Nanobody mutations against a CFEM domain-containing protein from leotiomyceta

Target sequence: MKFSTTMIAIAAAGLASAQLPNVPRCSINCFVSALTSDGCSQLLDFKCHCQKPELVTTITPCVEAACGYNDRVSVSNIVVAQCSSAGHPIDIPPVATKA

Starting nanobody (VHH): QVQLVETGGGLVQAGGSLRLSCAASGNIFRIYLMGWYRQAPGKQRELVAAILSSGITKYADSVQGRFTISRDNAKNAVYLQMNSLTPEDTAVYFCNAVVLEDPNSGDLYEYWGQGTQVTVSS

The two are predicted to dock like this:
Amino acid sequence: MKFSTTMIAIAAAGLASAQLPNVPRCSINCFVSALTSDGCSQLLDFKCHCQKPELVTTITPCVEAACGYNDRVSVSNIVVAQCSSAGHPIDIPPVATKA
Amino acid sequence: QVQLVETGGGLVQAGGSLRLSCAASGNIFRIYLMGWYRQAPGKQRELVAAILSSGITKYADSVQGRFTISRDNAKNAVYLQMNSLTPEDTAVYFCNAVVLEDPNSGDLYEYWGQGTQVTVSS
Repeated sequence: MKFSTTMIAIAAAGLASAQLPNVPRCSINCFVSALTSDGCSQLLDFKCHCQKPELVTTITPCVEAACGYNDRVSVSNIVVAQCSSAGHPIDIPPVATKA
Repeated sequence: QVQLVETGGGLVQAGGSLRLSCAASGNIFRIYLMGWYRQAPGKQRELVAAILSSGITKYADSVQGRFTISRDNAKNAVYLQMNSLTPEDTAVYFCNAVVLEDPNSGDLYEYWGQGTQVTVSS
């Protein structure tokens, strides 16, 4: 038995392998805040998060305040893709343009 | 890799207080969240309290007004002051953290401590 395996978080819980998609830096606090308080048992359990009706309504105003238009579009696309991948597709309203 | 070390659990009588501590160490560029979850036997793990890098705090409804989360950024530590404890607070309490290890990757990882038992006797 070899045991530098104590350094491999993968075996422990898959929790160390759970990560956000590469979202814009401006949106990270929005995701951490929204995903922490929605009743799911793990922060990065998107099968759980994508079933919460408040996911979009919680994240949207935060991202609108913190991110510019292109980053808001990226966030929208990432969330749609992530929830579709998790088996719980969602609708997100179009991102408002500044023009 | 990041390690979370919890201390402060134990046995306390109803109405008593306990203070949990958790310190993070390892390959940390930035901590976005530290917090506490708990799991009682036969129940799903639930959020107890969290503190974000912004200073925003979040609490489960069942602990609002009785528990206070705080942090020490210099020590990468988080604390949970638990007052007015009841037997319903009996659970294993887990520290967790959301960490950015490499600023160039943008990848966030969630780490968990080993858990500390809190038992509230009547």

The site combined a helical face of the target, from Arg25 to Thr36, with the strand from Ser17 to Pro21 and neighbouring loops. At the start, the binder's CDR1 and CDR2 loops lay against the helical face, while CDR3 reached target Gln19, Leu20, Ile28 and Leu43. Residues are numbered sequentially along each chain, not by an antibody scheme. All structures and binding effects here were computed, not measured.

Round 1 combined Phe29Tyr in CDR1 with Gly106Asn and Tyr109Lys in CDR3, and computed binding went up. Gly106 had only grazed target Asn22, whereas Asn106 hydrogen-bonded to the target's Val23 backbone and to Arg25, against which it also rested. Position 29 had no steady contact either way, and position 109 stayed marginal. The new polar contacts may have helped, but no mutation was tested alone. All three entered the running best.

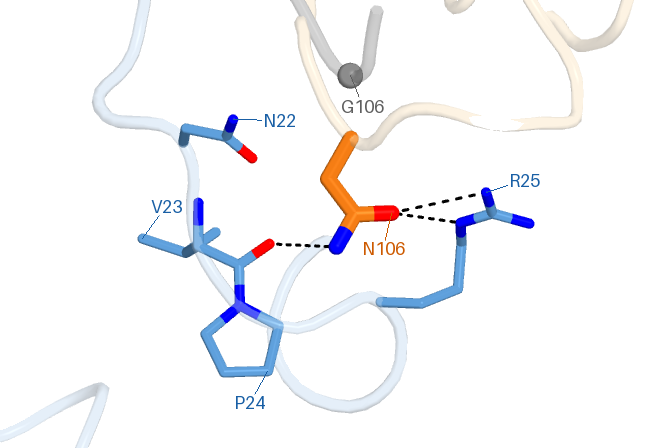
Gly106Asn beside target Asn22 to Arg25, with the old side chain gray, the new one orange and target residues blue. These views use one predicted model apiece and draw its polar contacts as dashes; the description keeps to bonds found in a majority of the models.

Round 2 made the single reversal Asn106Gly, which was predicted to be very helpful. The residue lost its contacts with target Arg25, but its backbone now paired with those of target Asn22 and Val23. Elsewhere, binder Leu33 reached target Leu43, and binder Arg45 bonded to the target's Ser41 backbone, so the whole nanobody may have settled more favorably. The running best became the starting design plus Tyr29 and Lys109.

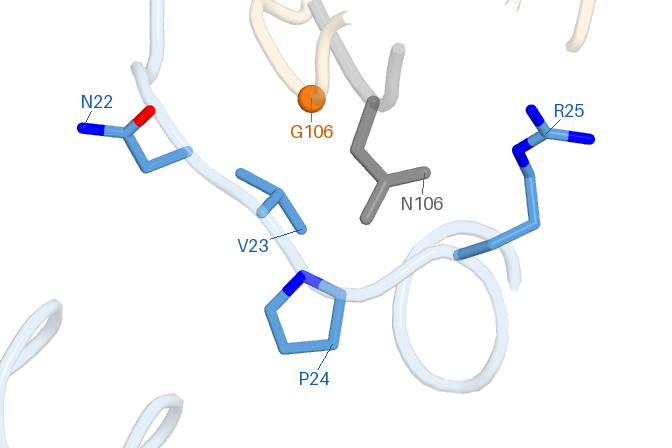
Asn106Gly with target Asn22, Val23, Pro24 and Arg25.

In round 3, Glu101Asp, Ser105Asn and Gly106Asn, all in CDR3, raised computed binding. This time Asn106 kept the backbone pairing with target Asn22 and Val23 while also bonding to Arg25. Binder Tyr29 engaged that arginine too, Asn105 brushed it, and Asp101 made no steady contact. Since glycine had been preferred a round earlier, the value of Asn106 seemed to depend on its neighbours. All three mutations were carried forward.

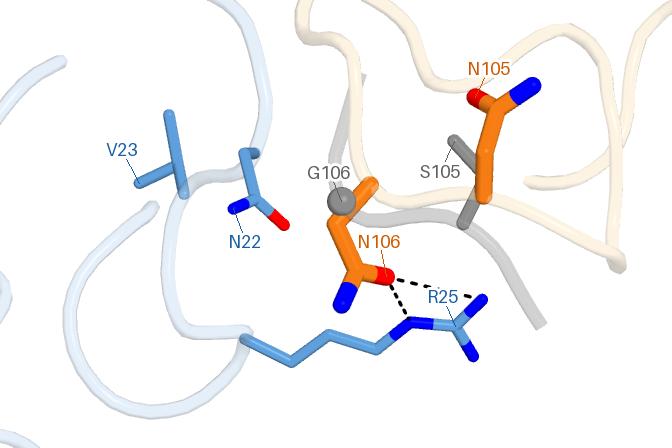
Gly106Asn and Ser105Asn with target Asn22, Val23 and Arg25.

Round 4 tried Tyr29Phe, Asn106Gly and Lys109Tyr; computed binding went down sharply. Phe29, lacking the hydroxyl, and Gly106, lacking the side-chain amide, both let go of target Arg25. Tyr109 gained a hydrogen bond to target Gln19 but lost the lysine's contact with Ala16. Releasing Arg25 was a plausible cause, and the round 3 design remained the running best.

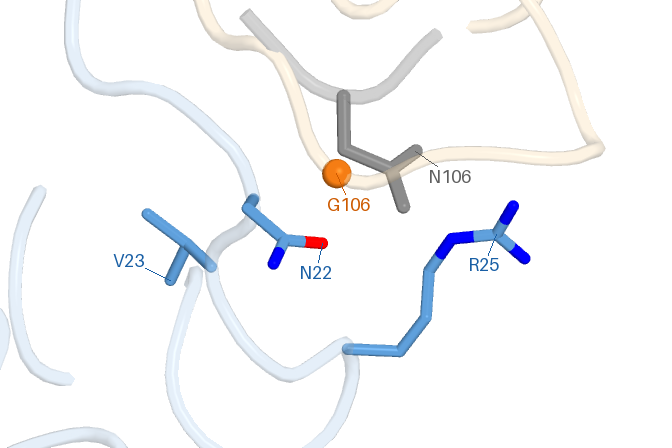
Asn106Gly near target Asn22, Val23 and Arg25.

Round 5, with Tyr32Phe, Asn106Gly and Lys109Gly, was predicted to be very harmful and was dropped. In the running best, CDR1's Tyr32 lay against target Ile28, Asn106 held target Arg25, and Lys109 rested on target Ala16 and Gln19. The variant could not be placed reliably on the target, so the decisive loss was unclear.

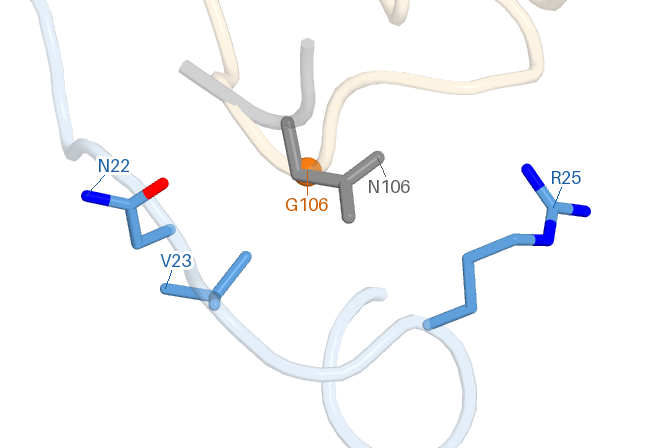
The Asn106Gly position and target Asn22, Val23 and Arg25.

Round 6 tested Pro103Glu in CDR3, and computed binding hardly moved. Both residues hydrogen-bonded to target Arg25 through their backbone, which probably explained why such different side chains served equally well. Pro103 was retained.

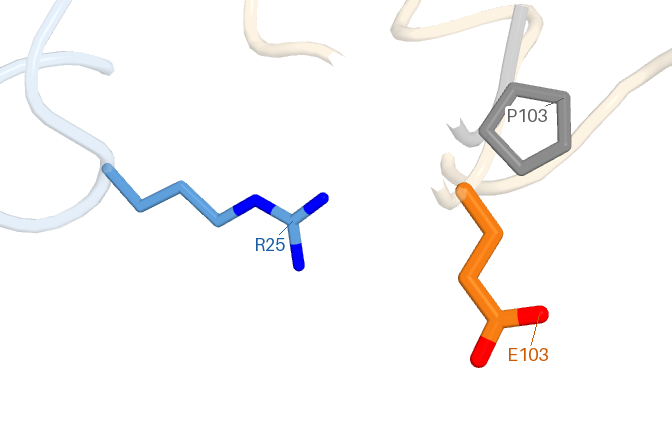
Pro103Glu beside target Arg25.

Ser53Asn, Leu108Arg and Glu110Phe came together in round 7 and sent computed binding far down. Ser53 in CDR2 had bonded to target Asn29, and Leu108 had leaned on target Ile28. Glu110 had linked the target's strand at Ser17 and Ala18 to its Gln42 to Leu44 loop through hydrogen bonds. No dependable pose emerged, but a charge beside Ile28 or a ring replacing the carboxylate could each have been costly. None was kept.

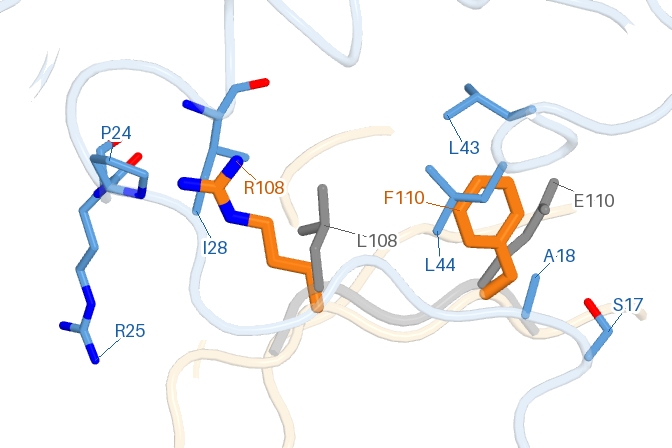
Glu110Phe and Leu108Arg laid onto the earlier design's pose, with target Ser17, Ala18, Arg25, Ile28, Leu43 and Leu44.

Round 8 changed one CDR3 residue, Leu108Trp, and was predicted to be strongly harmful. Leucine had touched target Ile28 and paired its backbone with target Leu20. Tryptophan spread over a wider hydrophobic patch, including target Val23, Phe31 and Val32, but the pairing disappeared, as did the hold of binder Tyr29 on target Arg25. The bulky ring apparently gained surface at the expense of the surrounding fit, and leucine stayed.

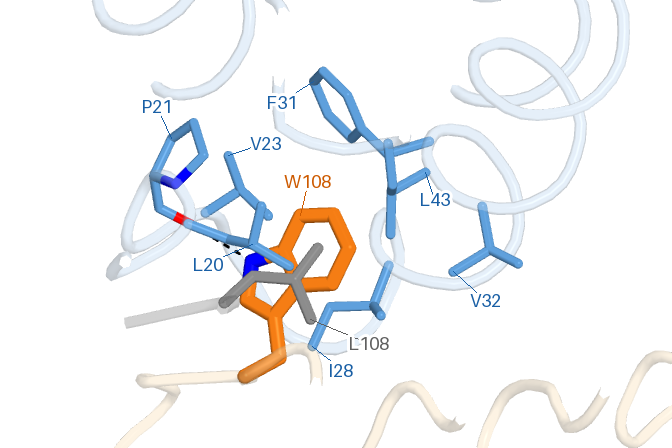
Leu108Trp among target Leu20, Pro21, Val23, Ile28, Phe31, Val32 and Leu43.

With Pro103Glu, Glu110Leu and Tyr111Ile in round 9, computed binding fell steeply. Leu110 still touched target Leu43 and Leu44 but made none of the glutamate's hydrogen bonds. Ile111 lost the tyrosine's contact with target Gly14 to Ala16, and the binder shifted. Pro103Glu alone had been tolerated, which pointed toward the other two mutations, most plausibly the lost bonds at 110. The set was discarded.

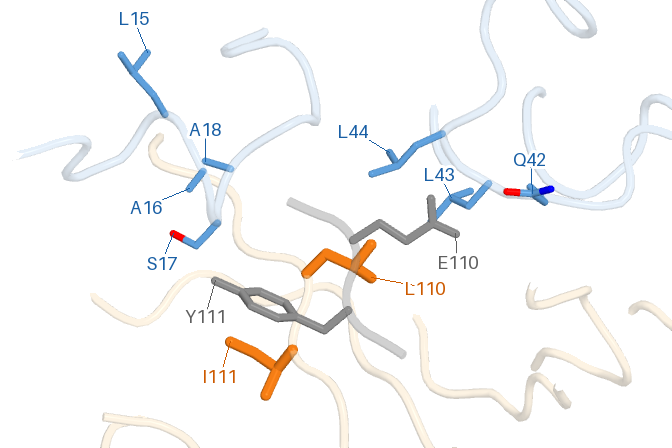
Glu110Leu and Tyr111Ile with target Leu15 to Ala18 and Gln42 to Leu44.

Round 10 introduced Leu100Thr, Asn106Ile and Glu110Leu in CDR3, a combination predicted to be very harmful. Leu100 had lain against target Arg25 and Ile28, and threonine offered less hydrophobic surface. The other two mutations removed side chains able to hydrogen-bond to target Arg25 and Gln42. Without a trustworthy model of the complex, these explanations stayed tentative. The running best was unchanged.

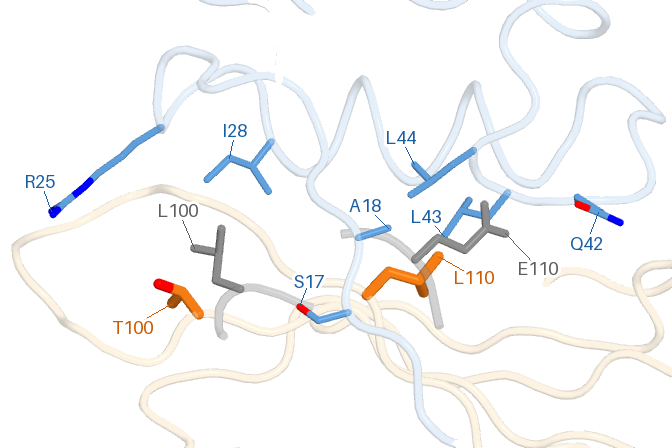
Glu110Leu and Leu100Thr with target Ser17, Ala18, Arg25, Ile28 and Gln42 to Leu44.

In round 11, Leu52Phe in CDR2 was predicted to be harmless, without a gain. The ring kept leucine's contacts with target Val32 and Ser33 and extended to Thr36, while binder Lys58 lost its contact with Thr36 and a hydrogen bond to Ser33. These changes may have cancelled out, and Leu52 remained.

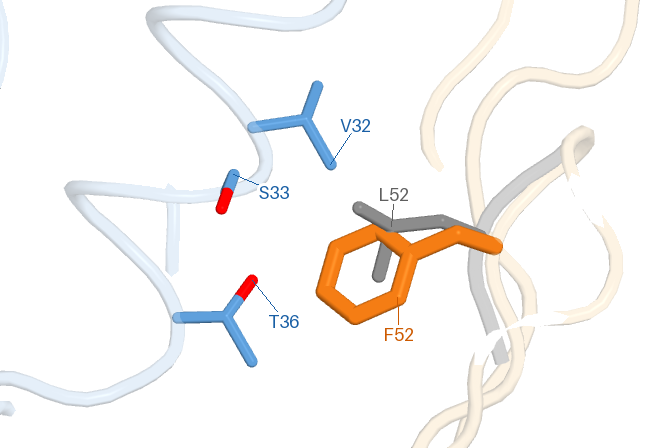
Leu52Phe against target Val32, Ser33 and Thr36.

Round 12 brought Ser53Tyr, Lys58Ser and Tyr111Trp, and computed binding went down by a large margin. Ser53 and Lys58 had supplied CDR2's hydrogen bonds to target Asn29 and Ser33, and Tyr111 had covered target Gly14 to Ala16. Crowding at 53 or lost reach at 58 could have contributed, though the variant's placement was too uncertain to tell. It was set aside.

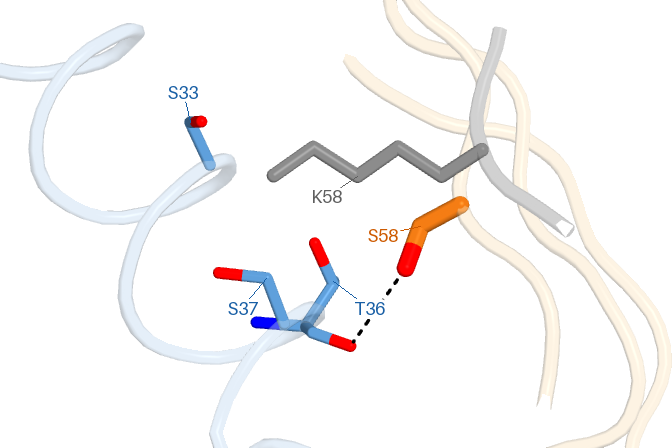
Lys58Ser with target Ser33, Thr36 and Ser37.

Ile56Tyr, Asn106Phe and Lys109Ala, in round 13, were predicted to be severely harmful together. Ile56 in CDR2 had made no steady contact. Phenylalanine at 106 lacked an amide for target Arg25, and alanine at 109 shortened a side chain that had lain along target Ala16 and Gln19. No reliable pose was available to separate these effects, and nothing was adopted.

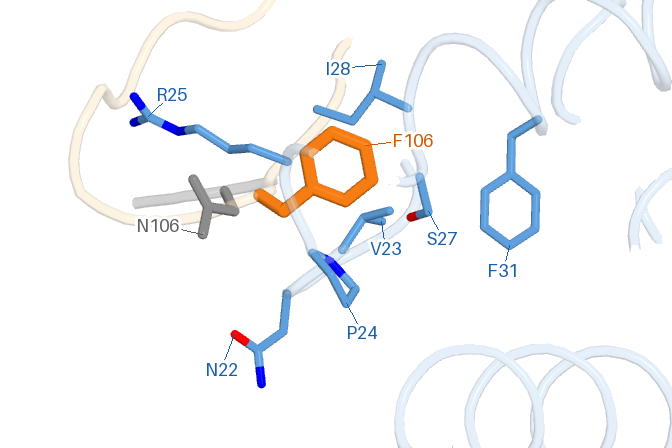
Asn106Phe laid onto the earlier design's pose, with target Asn22 to Arg25, Ser27, Ile28 and Phe31.

Round 14 tried Tyr111Asp in CDR3 and left computed binding about level. The tyrosine's contacts with target Gly14, Leu15 and Ala16 vanished, along with the backbone bond between binder Val2 and target Gly14. That edge of the interface therefore seemed to contribute little. The running best kept Tyr111.

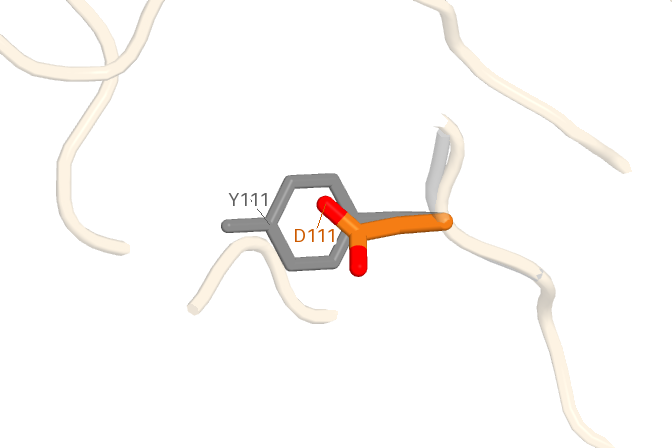
Tyr111Asp, with the old binder laid onto the new pose and no target residue close enough to draw.

Round 15 made Arg30Met, Ser53Gly and Tyr111Gly, and computed binding went down. Met30 in CDR1 removed a positive charge near target Arg25, which should have eased repulsion. However, Gly53 lost the hydrogen bond to target Asn29, Gly111 made no steady contact, and binder Tyr29 released Arg25. Given the tolerance of Asp111, the lost hydrogen bonds were likelier causes than the missing ring. The mutations were not kept.

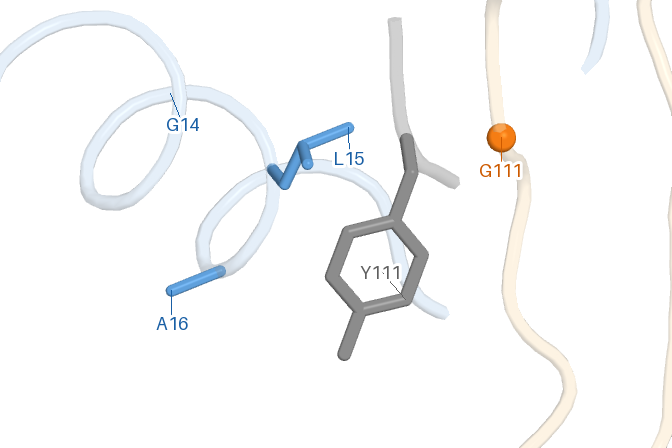
Tyr111Gly with target Gly14, Leu15 and Ala16.

Val98Ile, at the base of CDR3, was predicted to be harmless in round 16. Valine had touched target Leu43, and the slightly larger isoleucine reached Leu44 as well. There appeared to be room for the extra carbon but no clear benefit, so Val98 stayed.

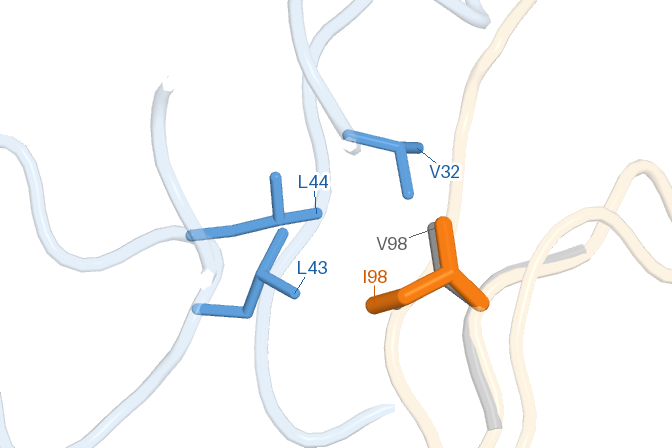
Val98Ile near target Val32, Leu43 and Leu44.

Round 17 combined Tyr32Arg, Pro103Val and Tyr111Arg, and computed binding dropped greatly. Arg32 still met target Ile28, but Val103 lost the backbone bond to target Arg25, binder Tyr29 also left that residue, and Arg111 found no steady partner. Added positive charge near Arg25 may have been unfavorable, although no single mutation could be blamed. The variant was rejected.

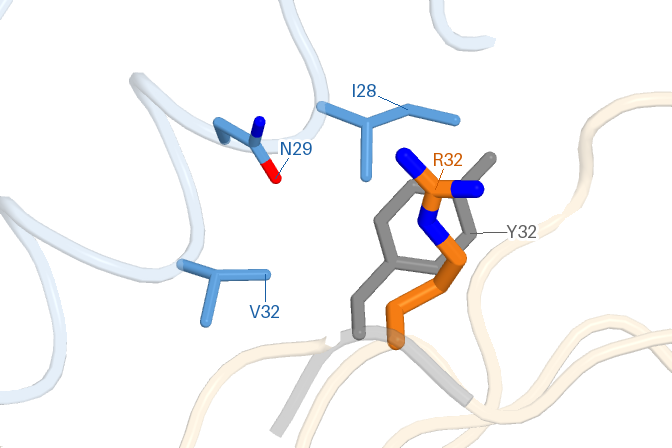
Tyr32Arg with target Ile28, Asn29 and Val32.

The best design overall came from round 3 and carried Phe29Tyr, Glu101Asp, Ser105Asn, Gly106Asn and Tyr109Lys. Its computed binding was far above that of the start, and its interface was modelled with confidence.

Final nanobody: QVQLVETGGGLVQAGGSLRLSCAASGNIYRIYLMGWYRQAPGKQRELVAAILSSGITKYADSVQGRFTISRDNAKNAVYLQMNSLTPEDTAVYFCNAVVLDDPNNNDLKEYWGQGTQVTVSS

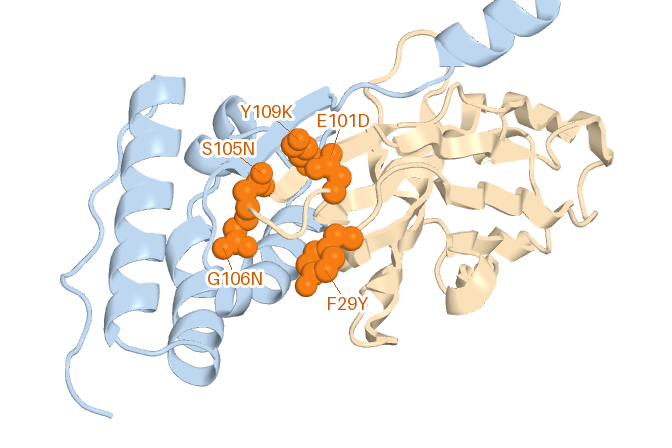
The whole final complex, with the target pale blue, the binder pale orange and side chains that differ from the start as orange spheres.

The predictions favored a CDR3 whose backbone paired with the target between Ser17 and Val23, through binder positions 106, 108 and 110. Leucine was clearly preferred to tryptophan at 108. Glutamate at 110 appeared to anchor the target's Gln42 to Leu44 loop, though it was only replaced alongside other residues. Tyr29 and Lys109 were favored as a pair, and target Arg25 seemed best served by neutral hydrogen-bonding partners such as Tyr29 and Asn106. Asn106 earned its place only in company with Asp101 and Asn105; without them, glycine was much better.

Across the target's helical face and Leu43, the favored design used hydrophobic or aromatic side chains at binder positions 32, 33, 52, 98 and 100, flanked by polar Ser53 and Lys58. Phe52, Ile98, Glu103 and Asp111 were each tolerated without gain. The predictions argued against a bulky ring at 108 and against combinations that stripped hydrogen bonds from target Arg25, Asn29 or the Gln42 loop. Extra hydrophobic contact alone did not raise computed binding.